Biochemist: The target is the Bacillaceae competence protein ComK: MRSEEKPEYIIEKQTKAIMTKNTTYYRTQILEGGKKRHSSYTLEHILDQSCIAFGSSLKGRKDAVKEILHSASKLPVPIDTDSGLYMLPTSSLKSNDCVWLAYHHIKFYEGRDDKTFIGFRDGTGIYVNASYNIIDMQHKRTSQLIIYFNREKIFGGRGST

The starting minibinder is: MKFKMSNKEFKEDLKEFRKLNAKNSDELVKKLEKKIDELPDPIQIAMFKEYIAELKKLIAAGNTAKARKALVGIFKVLKTFADDDQ

Co-folded model of the target and the binder:
Amino acid sequence: MRSEEKPEYIIEKQTKAIMTKNTTYYRTQILEGGKKRHSSYTLEHILDQSCIAFGSSLKGRKDAVKEILHSASKLPVPIDTDSGLYMLPTSSLKSNDCVWLAYHHIKFYEGRDDKTFIGFRDGTGIYVNASYNIIDMQHKRTSQLIIYFNREKIFGGRGST
Amino acid sequence: MKFKMSNKEFKEDLKEFRKLNAKNSDELVKKLEKKIDELPDPIQIAMFKEYIAELKKLIAAGNTAKARKALVGIFKVLKTFADDDQ
Repeated sequence: MRSEEKPEYIIEKQTKAIMTKNTTYYRTQILEGGKKRHSSYTLEHILDQSCIAFGSSLKGRKDAVKEILHSASKLPVPIDTDSGLYMLPTSSLKSNDCVWLAYHHIKFYEGRDDKTFIGFRDGTGIYVNASYNIIDMQHKRTSQLIIYFNREKIFGGRGST
Repeated sequence: MKFKMSNKEFKEDLKEFRKLNAKNSDELVKKLEKKIDELPDPIQIAMFKEYIAELKKLIAAGNTAKARKALVGIFKVLKTFADDDQ
């Protein structure tokens, strides 16, 4: 009898950031384009469903990234390597102040006391509750992932028969 | 992040890179290295320079087809790091 259901949010090229925003009516805030959007689904659920939409679970992707980066925490996640869609967290996924940022929307980041201002390419920006050193580390780790995943595309055809 | 590359510039340079051959390879590699040096993050520069080292090995081996593919591929990845504003 339902005529329609709200679709789950899937991370897309225009997604700039997603973050926990617990209110009476929703759990997650999404920044994209010049707009704020909201979802009743959790941040983790949106990440996992976005990963699944592009071919594999969040857990599987985190396991691969763990091996690539030799690290176990705050792992950046490729959502779609073919279109260059990579997300990086500012803190633990379970933290109420965790923000997941789209790598290619970040124009600059600048420390302000114990927080960091994230400047997006469209001229908007947000503060995140993580130090400059944490954001800089996460940005660099995500760059390593991008370059790692593109290596086979660039130099593939090594004659493995 | 101050690295910029317009879509017009990208398309023009891509056409040139697709014409890699034994005679122009040094010139084209230098052109791409110049663009890589404009990246704001030294870690990004270093990782792209590893790509360039592998490309140079393909050129030295005379493997023009793989070198052309690699040059084009590296440039396409570099574009994804650029500010694509107008």

Where do they meet?

Structural biologist: The binder's third and fourth helices lie against a helical stretch of ComK that presents hydrophobic I146, I147, I154 and F155 alongside polar K140, S143, Q144, N150 and R151. Residues numbered above 100 here are the target's, and the rest are the binder's. All structures and effects are computed, not measured experimentally.

Biochemist: With I74P, does the binder hold the target better or worse than the starting design does?

Structural biologist: Far worse, by prediction. I74, in the fourth helix, packs against the target's I154, whereas the proline variant has no reliable docked arrangement. Proline lacks a backbone amide hydrogen and probably disrupts the helix.

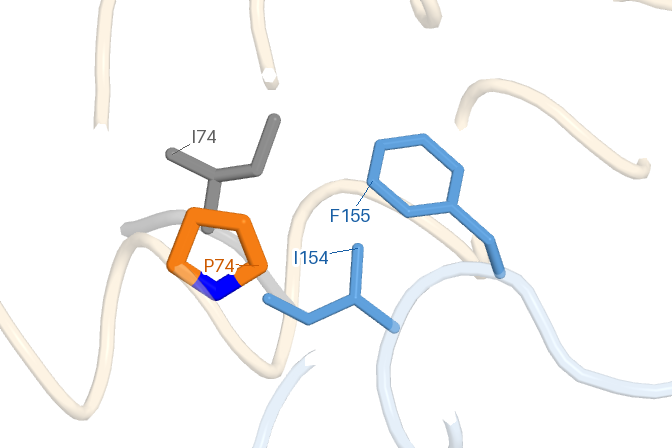
I74P laid onto the earlier pose near I154 and F155, with the old side chain gray, the new one orange and target residues blue. Here and below, any dashes link polar atoms that lie close in one sampled model; the text counts only contacts that most of the models share.

Biochemist: What does V77Y do to the bound state?

Structural biologist: It is predicted to be greatly destabilised. Both side chains touch N150 from the fourth helix, but with tyrosine the binder's F81 loses Y103 and I146. The bulky ring may push this end of the helix away.

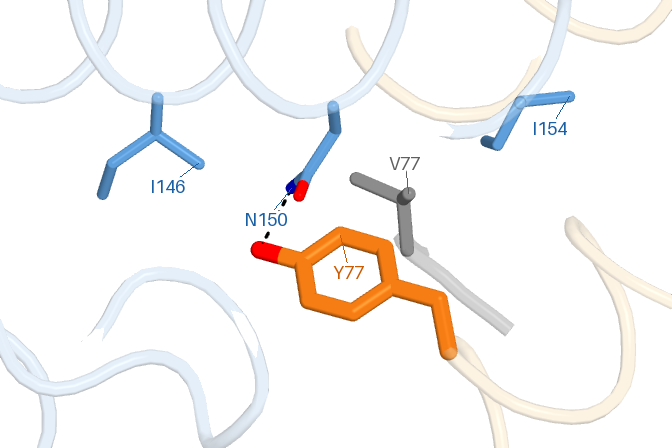
V77Y with the target's I146, N150 and I154.

Biochemist: True or false: the I74Y variant binds less tightly.

Structural biologist: True, much less tightly in the model, and again no dependable pose emerges. Tyrosine suits a helix better than proline does, so the spot against I154 probably also needs a compact hydrophobic side chain.

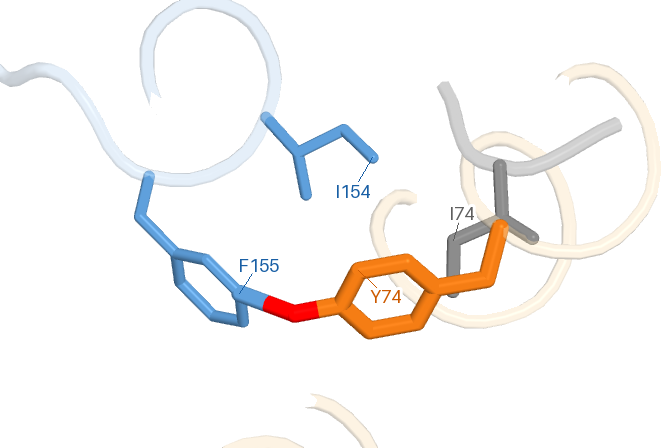
I74Y with the target's I154 and F155.

Biochemist: How does A82E rank against the working design, still the starting sequence?

Structural biologist: About level in predicted binding, so it is not kept. In the binder's tail, alanine and glutamate both only graze R121, and the new charge gains no salt bridge. F81 loses Y103 at no evident cost.

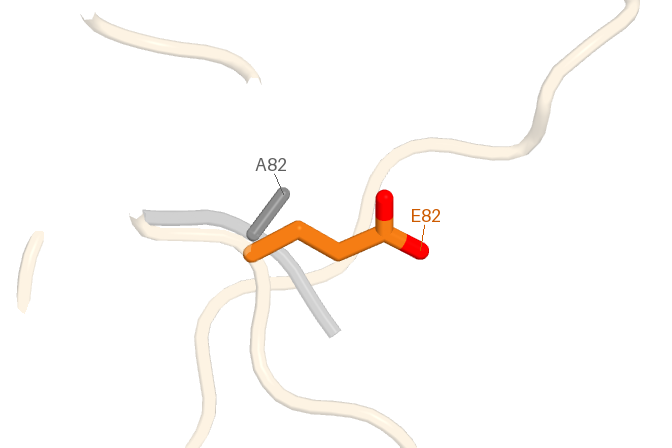
A82E, with the old binder laid onto the new pose and no target residue close enough to draw.

Biochemist: How does D83Y change affinity?

Structural biologist: The prediction leaves it about unchanged, and D83 stays. This tail residue trades a salt bridge with R121 for packing against the same arginine. Either the ring compensates or the bridge contributes little.

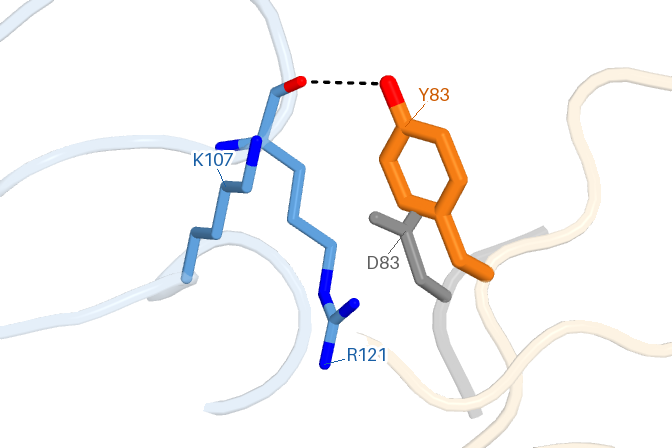
D83Y with the target's K107 and R121.

Biochemist: Is binding better or worse with E54Q+F81A?

Structural biologist: Predicted to be worse. In the third helix, neutral glutamine keeps E54's contact with F155 but loses its salt bridge to R151. In the fourth, F81 packs on Y103 and I146, while alanine makes no lasting contact. Either loss could matter, despite a new backbone hydrogen bond between the binder's D84 and R121.

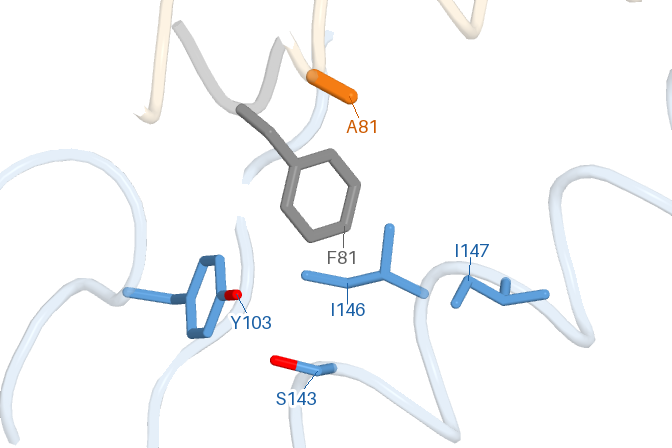
F81A with the target's Y103, S143, I146 and I147.

Biochemist: How does E54Y affect the bound state?

Structural biologist: It is predicted to be destabilised. Tyrosine still lies against F155 but cannot form the salt bridge with R151. With only this position changed, the result suggests that the charge pair is useful.

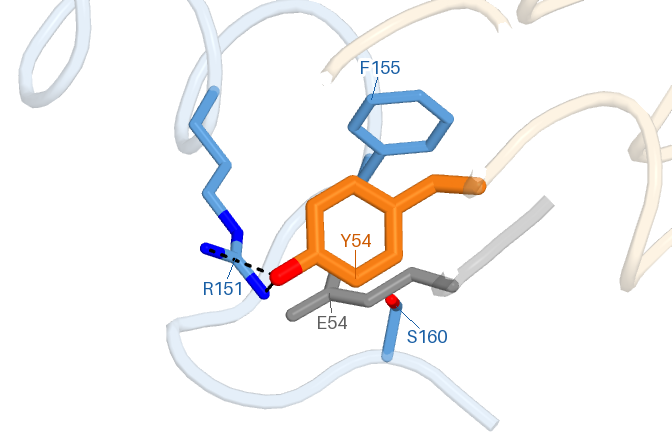
E54Y with the target's R151, F155 and S160.

Biochemist: True or false: A70M binds less tightly than the working design.

Structural biologist: True, and the predicted loss is large. A70 sits in the fourth helix against F155, and with methionine the complex cannot be placed with confidence. The helix probably approaches too closely to accommodate a long side chain.

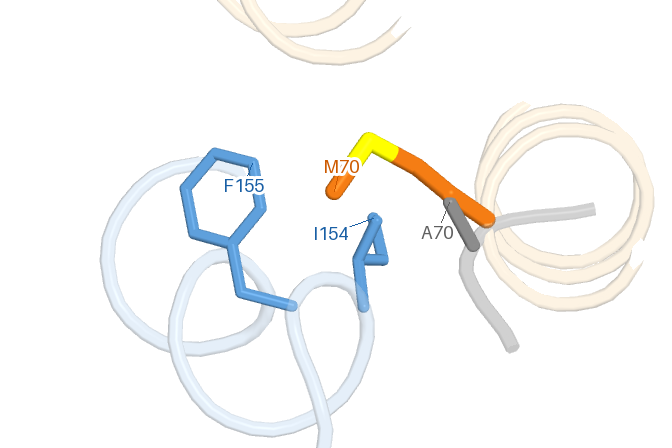
A70M with the target's I154 and F155.

Biochemist: Where does Q44E rank?

Structural biologist: Above the starting sequence in predicted binding, so it becomes the working design. From the third helix, Q44 only brushes Y103, H139, S143 and I147. Glutamate hydrogen-bonds to S143 and packs against it and I147. A carboxylate is a good acceptor for a serine hydroxyl, which may help seat this side chain.

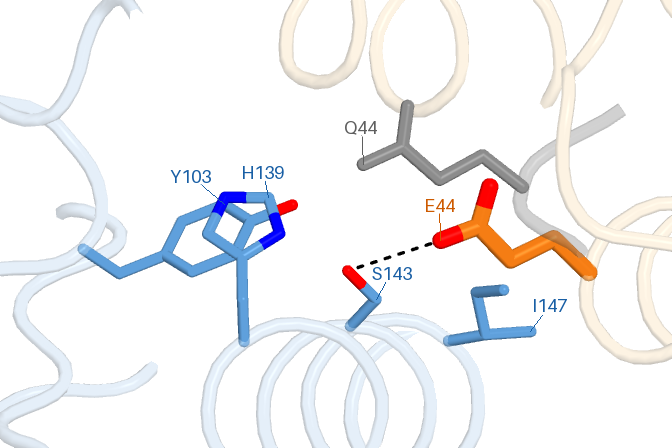
Q44E with the target's Y103, H139, S143 and I147.

Biochemist: What happens to affinity with Y51W?

Structural biologist: It is expected to fall. Y51, in the third helix, packs among I147, R151, I154 and F155 and hydrogen-bonds to the backbone of I147. Tryptophan keeps that packing and adds N150, but loses the hydrogen bond. Extra surface apparently cannot replace a well-placed hydroxyl.

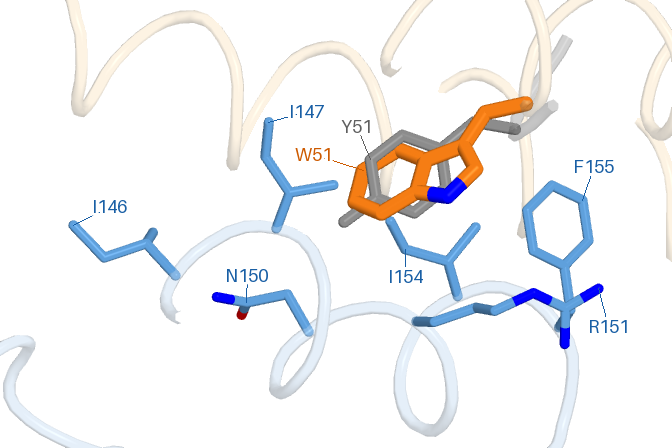
Y51W with the target's I146, I147, N150, R151, I154 and F155.

Biochemist: Does the F81L variant bind better or worse than the working design?

Structural biologist: Better, by prediction, and the mutation joins Q44E in the working design. Leucine packs on S143, I146 and I147, just as phenylalanine does in the Q44E background. Elsewhere, the binder's V77 reaches I147 and D41 gains a hydrogen bond to Q144, although E44 loses its bond to S143. The smaller hydrophobic side chain may let the helices settle more snugly.

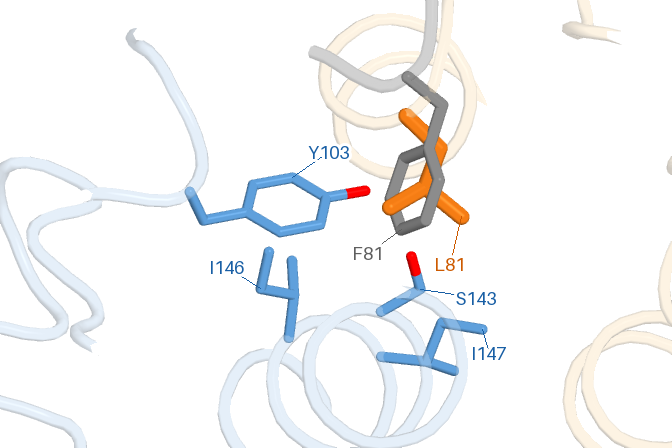
F81L with the target's Y103, S143, I146 and I147.

Biochemist: How would you describe the bound state with I43E?

Structural biologist: Essentially unaltered in the model, so I43 stays. Both side chains rest against Q144 from the third helix, suggesting that this contact does not depend on a hydrophobic residue.

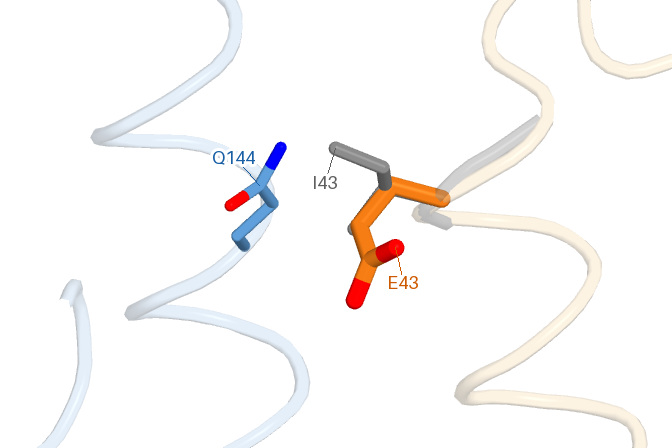
I43E with the target's Q144.

Biochemist: True or false: the K2R+K66R variant binds less tightly.

Structural biologist: False; it is predicted to bind more tightly, and both mutations enter the working design. Near the binder's N-terminus, K2 hardly reaches K107 and H139. Arginine hydrogen-bonds to the backbone of I106 and K107 and packs on H139, despite the like charge of nearby R121. In the fourth helix, K66 has no stable contact, whereas R66 hydrogen-bonds to the backbone of F155. Arginine's branched end suits backbone carbonyls, but neither mutation can be credited separately.

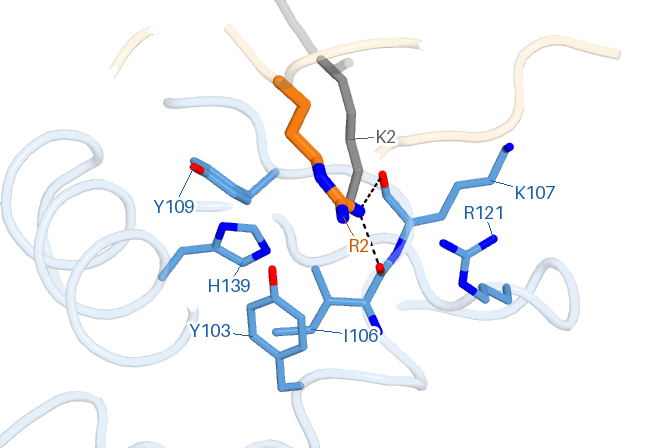
K2R with the target's Y103, I106, K107, Y109, R121 and H139.

Biochemist: How does L55F+D84Y rank?

Structural biologist: Below the working design in predicted binding. At position 55 in the third helix, both side chains just skim F155. In the tail, D84 grazes R121, while tyrosine packs on Y109 and H139, and the binder's D83 loses the salt bridge it now makes with K107. The tail may be displaced, but the contacts do not show which mutation is responsible.

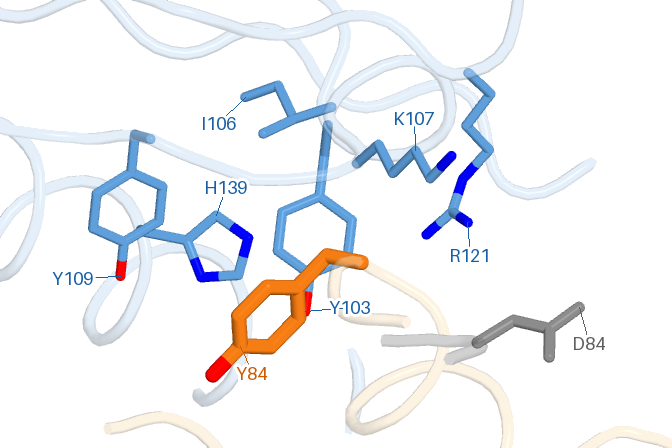
D84Y, with the old binder laid onto the new pose, near the target's Y103, I106, K107, Y109, R121 and H139.

Biochemist: How does D41W affect affinity?

Structural biologist: It probably lowers it, according to the model. D41, in the loop before the third helix, packs on K140 and hydrogen-bonds to Q144. Tryptophan keeps only the packing. The binder's E44 also shifts from S143 to Q144, and D83 loses K107. A small acidic residue seems better suited to this polar, positively charged patch.

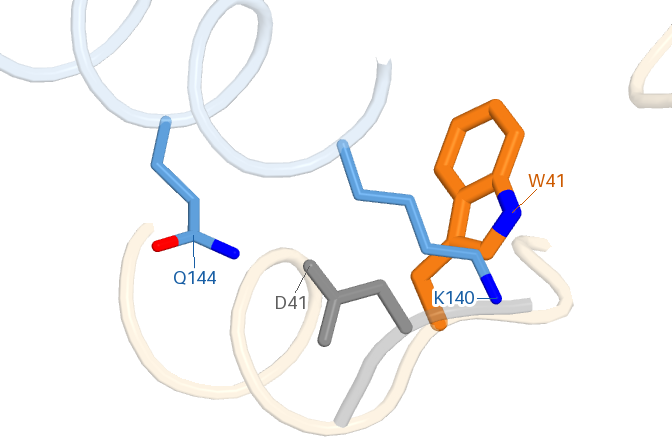
D41W with the target's K140 and Q144.

Biochemist: Is D41T+E54D better or worse for binding?

Structural biologist: Worse, as computed. Threonine still touches K140 but, like tryptophan, loses the hydrogen bond to Q144. Aspartate at 54 keeps both the R151 salt bridge and the F155 contact. Elsewhere in the binder, E50 gains a bridge to R151 and I74 reaches F155, while E44 loses S143 and V77 loses I154. The missing hydrogen bond is a plausible cause, though the shorter acid may also contribute.

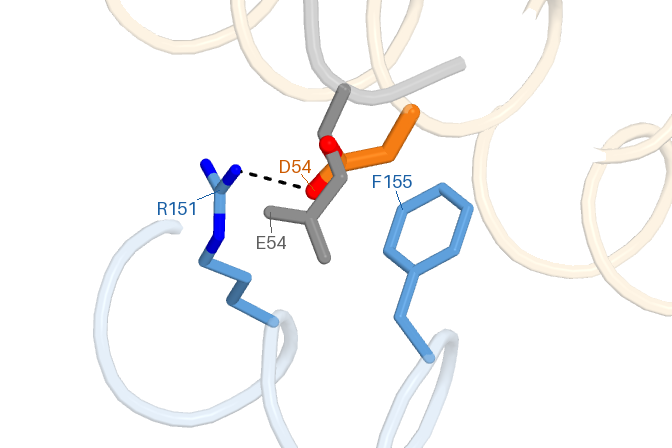
E54D with the target's R151 and F155.

Biochemist: Which design is best overall?

Structural biologist: The one carrying K2R+Q44E+K66R+F81L, with a confidently modelled interface and far better predicted binding than the start.

Its sequence is: MRFKMSNKEFKEDLKEFRKLNAKNSDELVKKLEKKIDELPDPIEIAMFKEYIAELKKLIAAGNTARARKALVGIFKVLKTLADDDQ

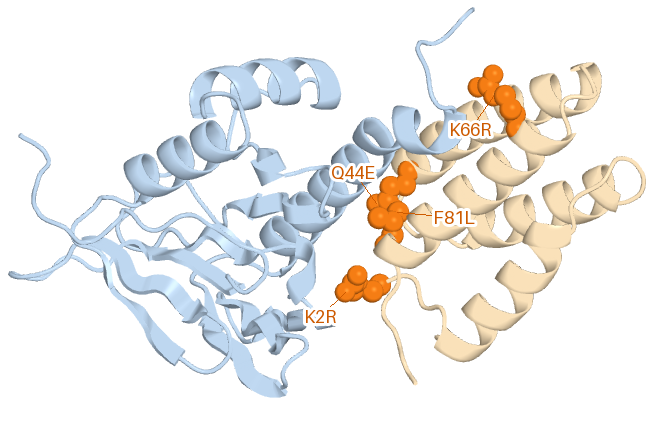
The final complex, with the target pale blue, the binder pale orange and side chains that differ from the start as orange spheres.

Biochemist: So what does this target want from a binder?

Structural biologist: The predictions favor a close hydrophobic fit along the target's I146, I147, I154 and F155. On the binder, that means small A70, compact I74 and V77, and leucine over phenylalanine at 81. Y51 supplies both an aromatic ring and a hydrogen bond to the target's backbone. M47, F48 and L58 complete the packing, though no variant tests them.

Around that core, the predictions favor aspartate at 41 for Q144, glutamate at 44 beside S143 and I147, and an acid at 54 for R151. Arginines at 2 and 66, tested only together, reach the target's backbone on either side. Positions 43, 82 and 83 tolerate the changes tried. The things to avoid are proline within the fourth helix, extra bulk at 70, 74 or 77, and large rings that sacrifice the polar contacts at 41, 51 or 54.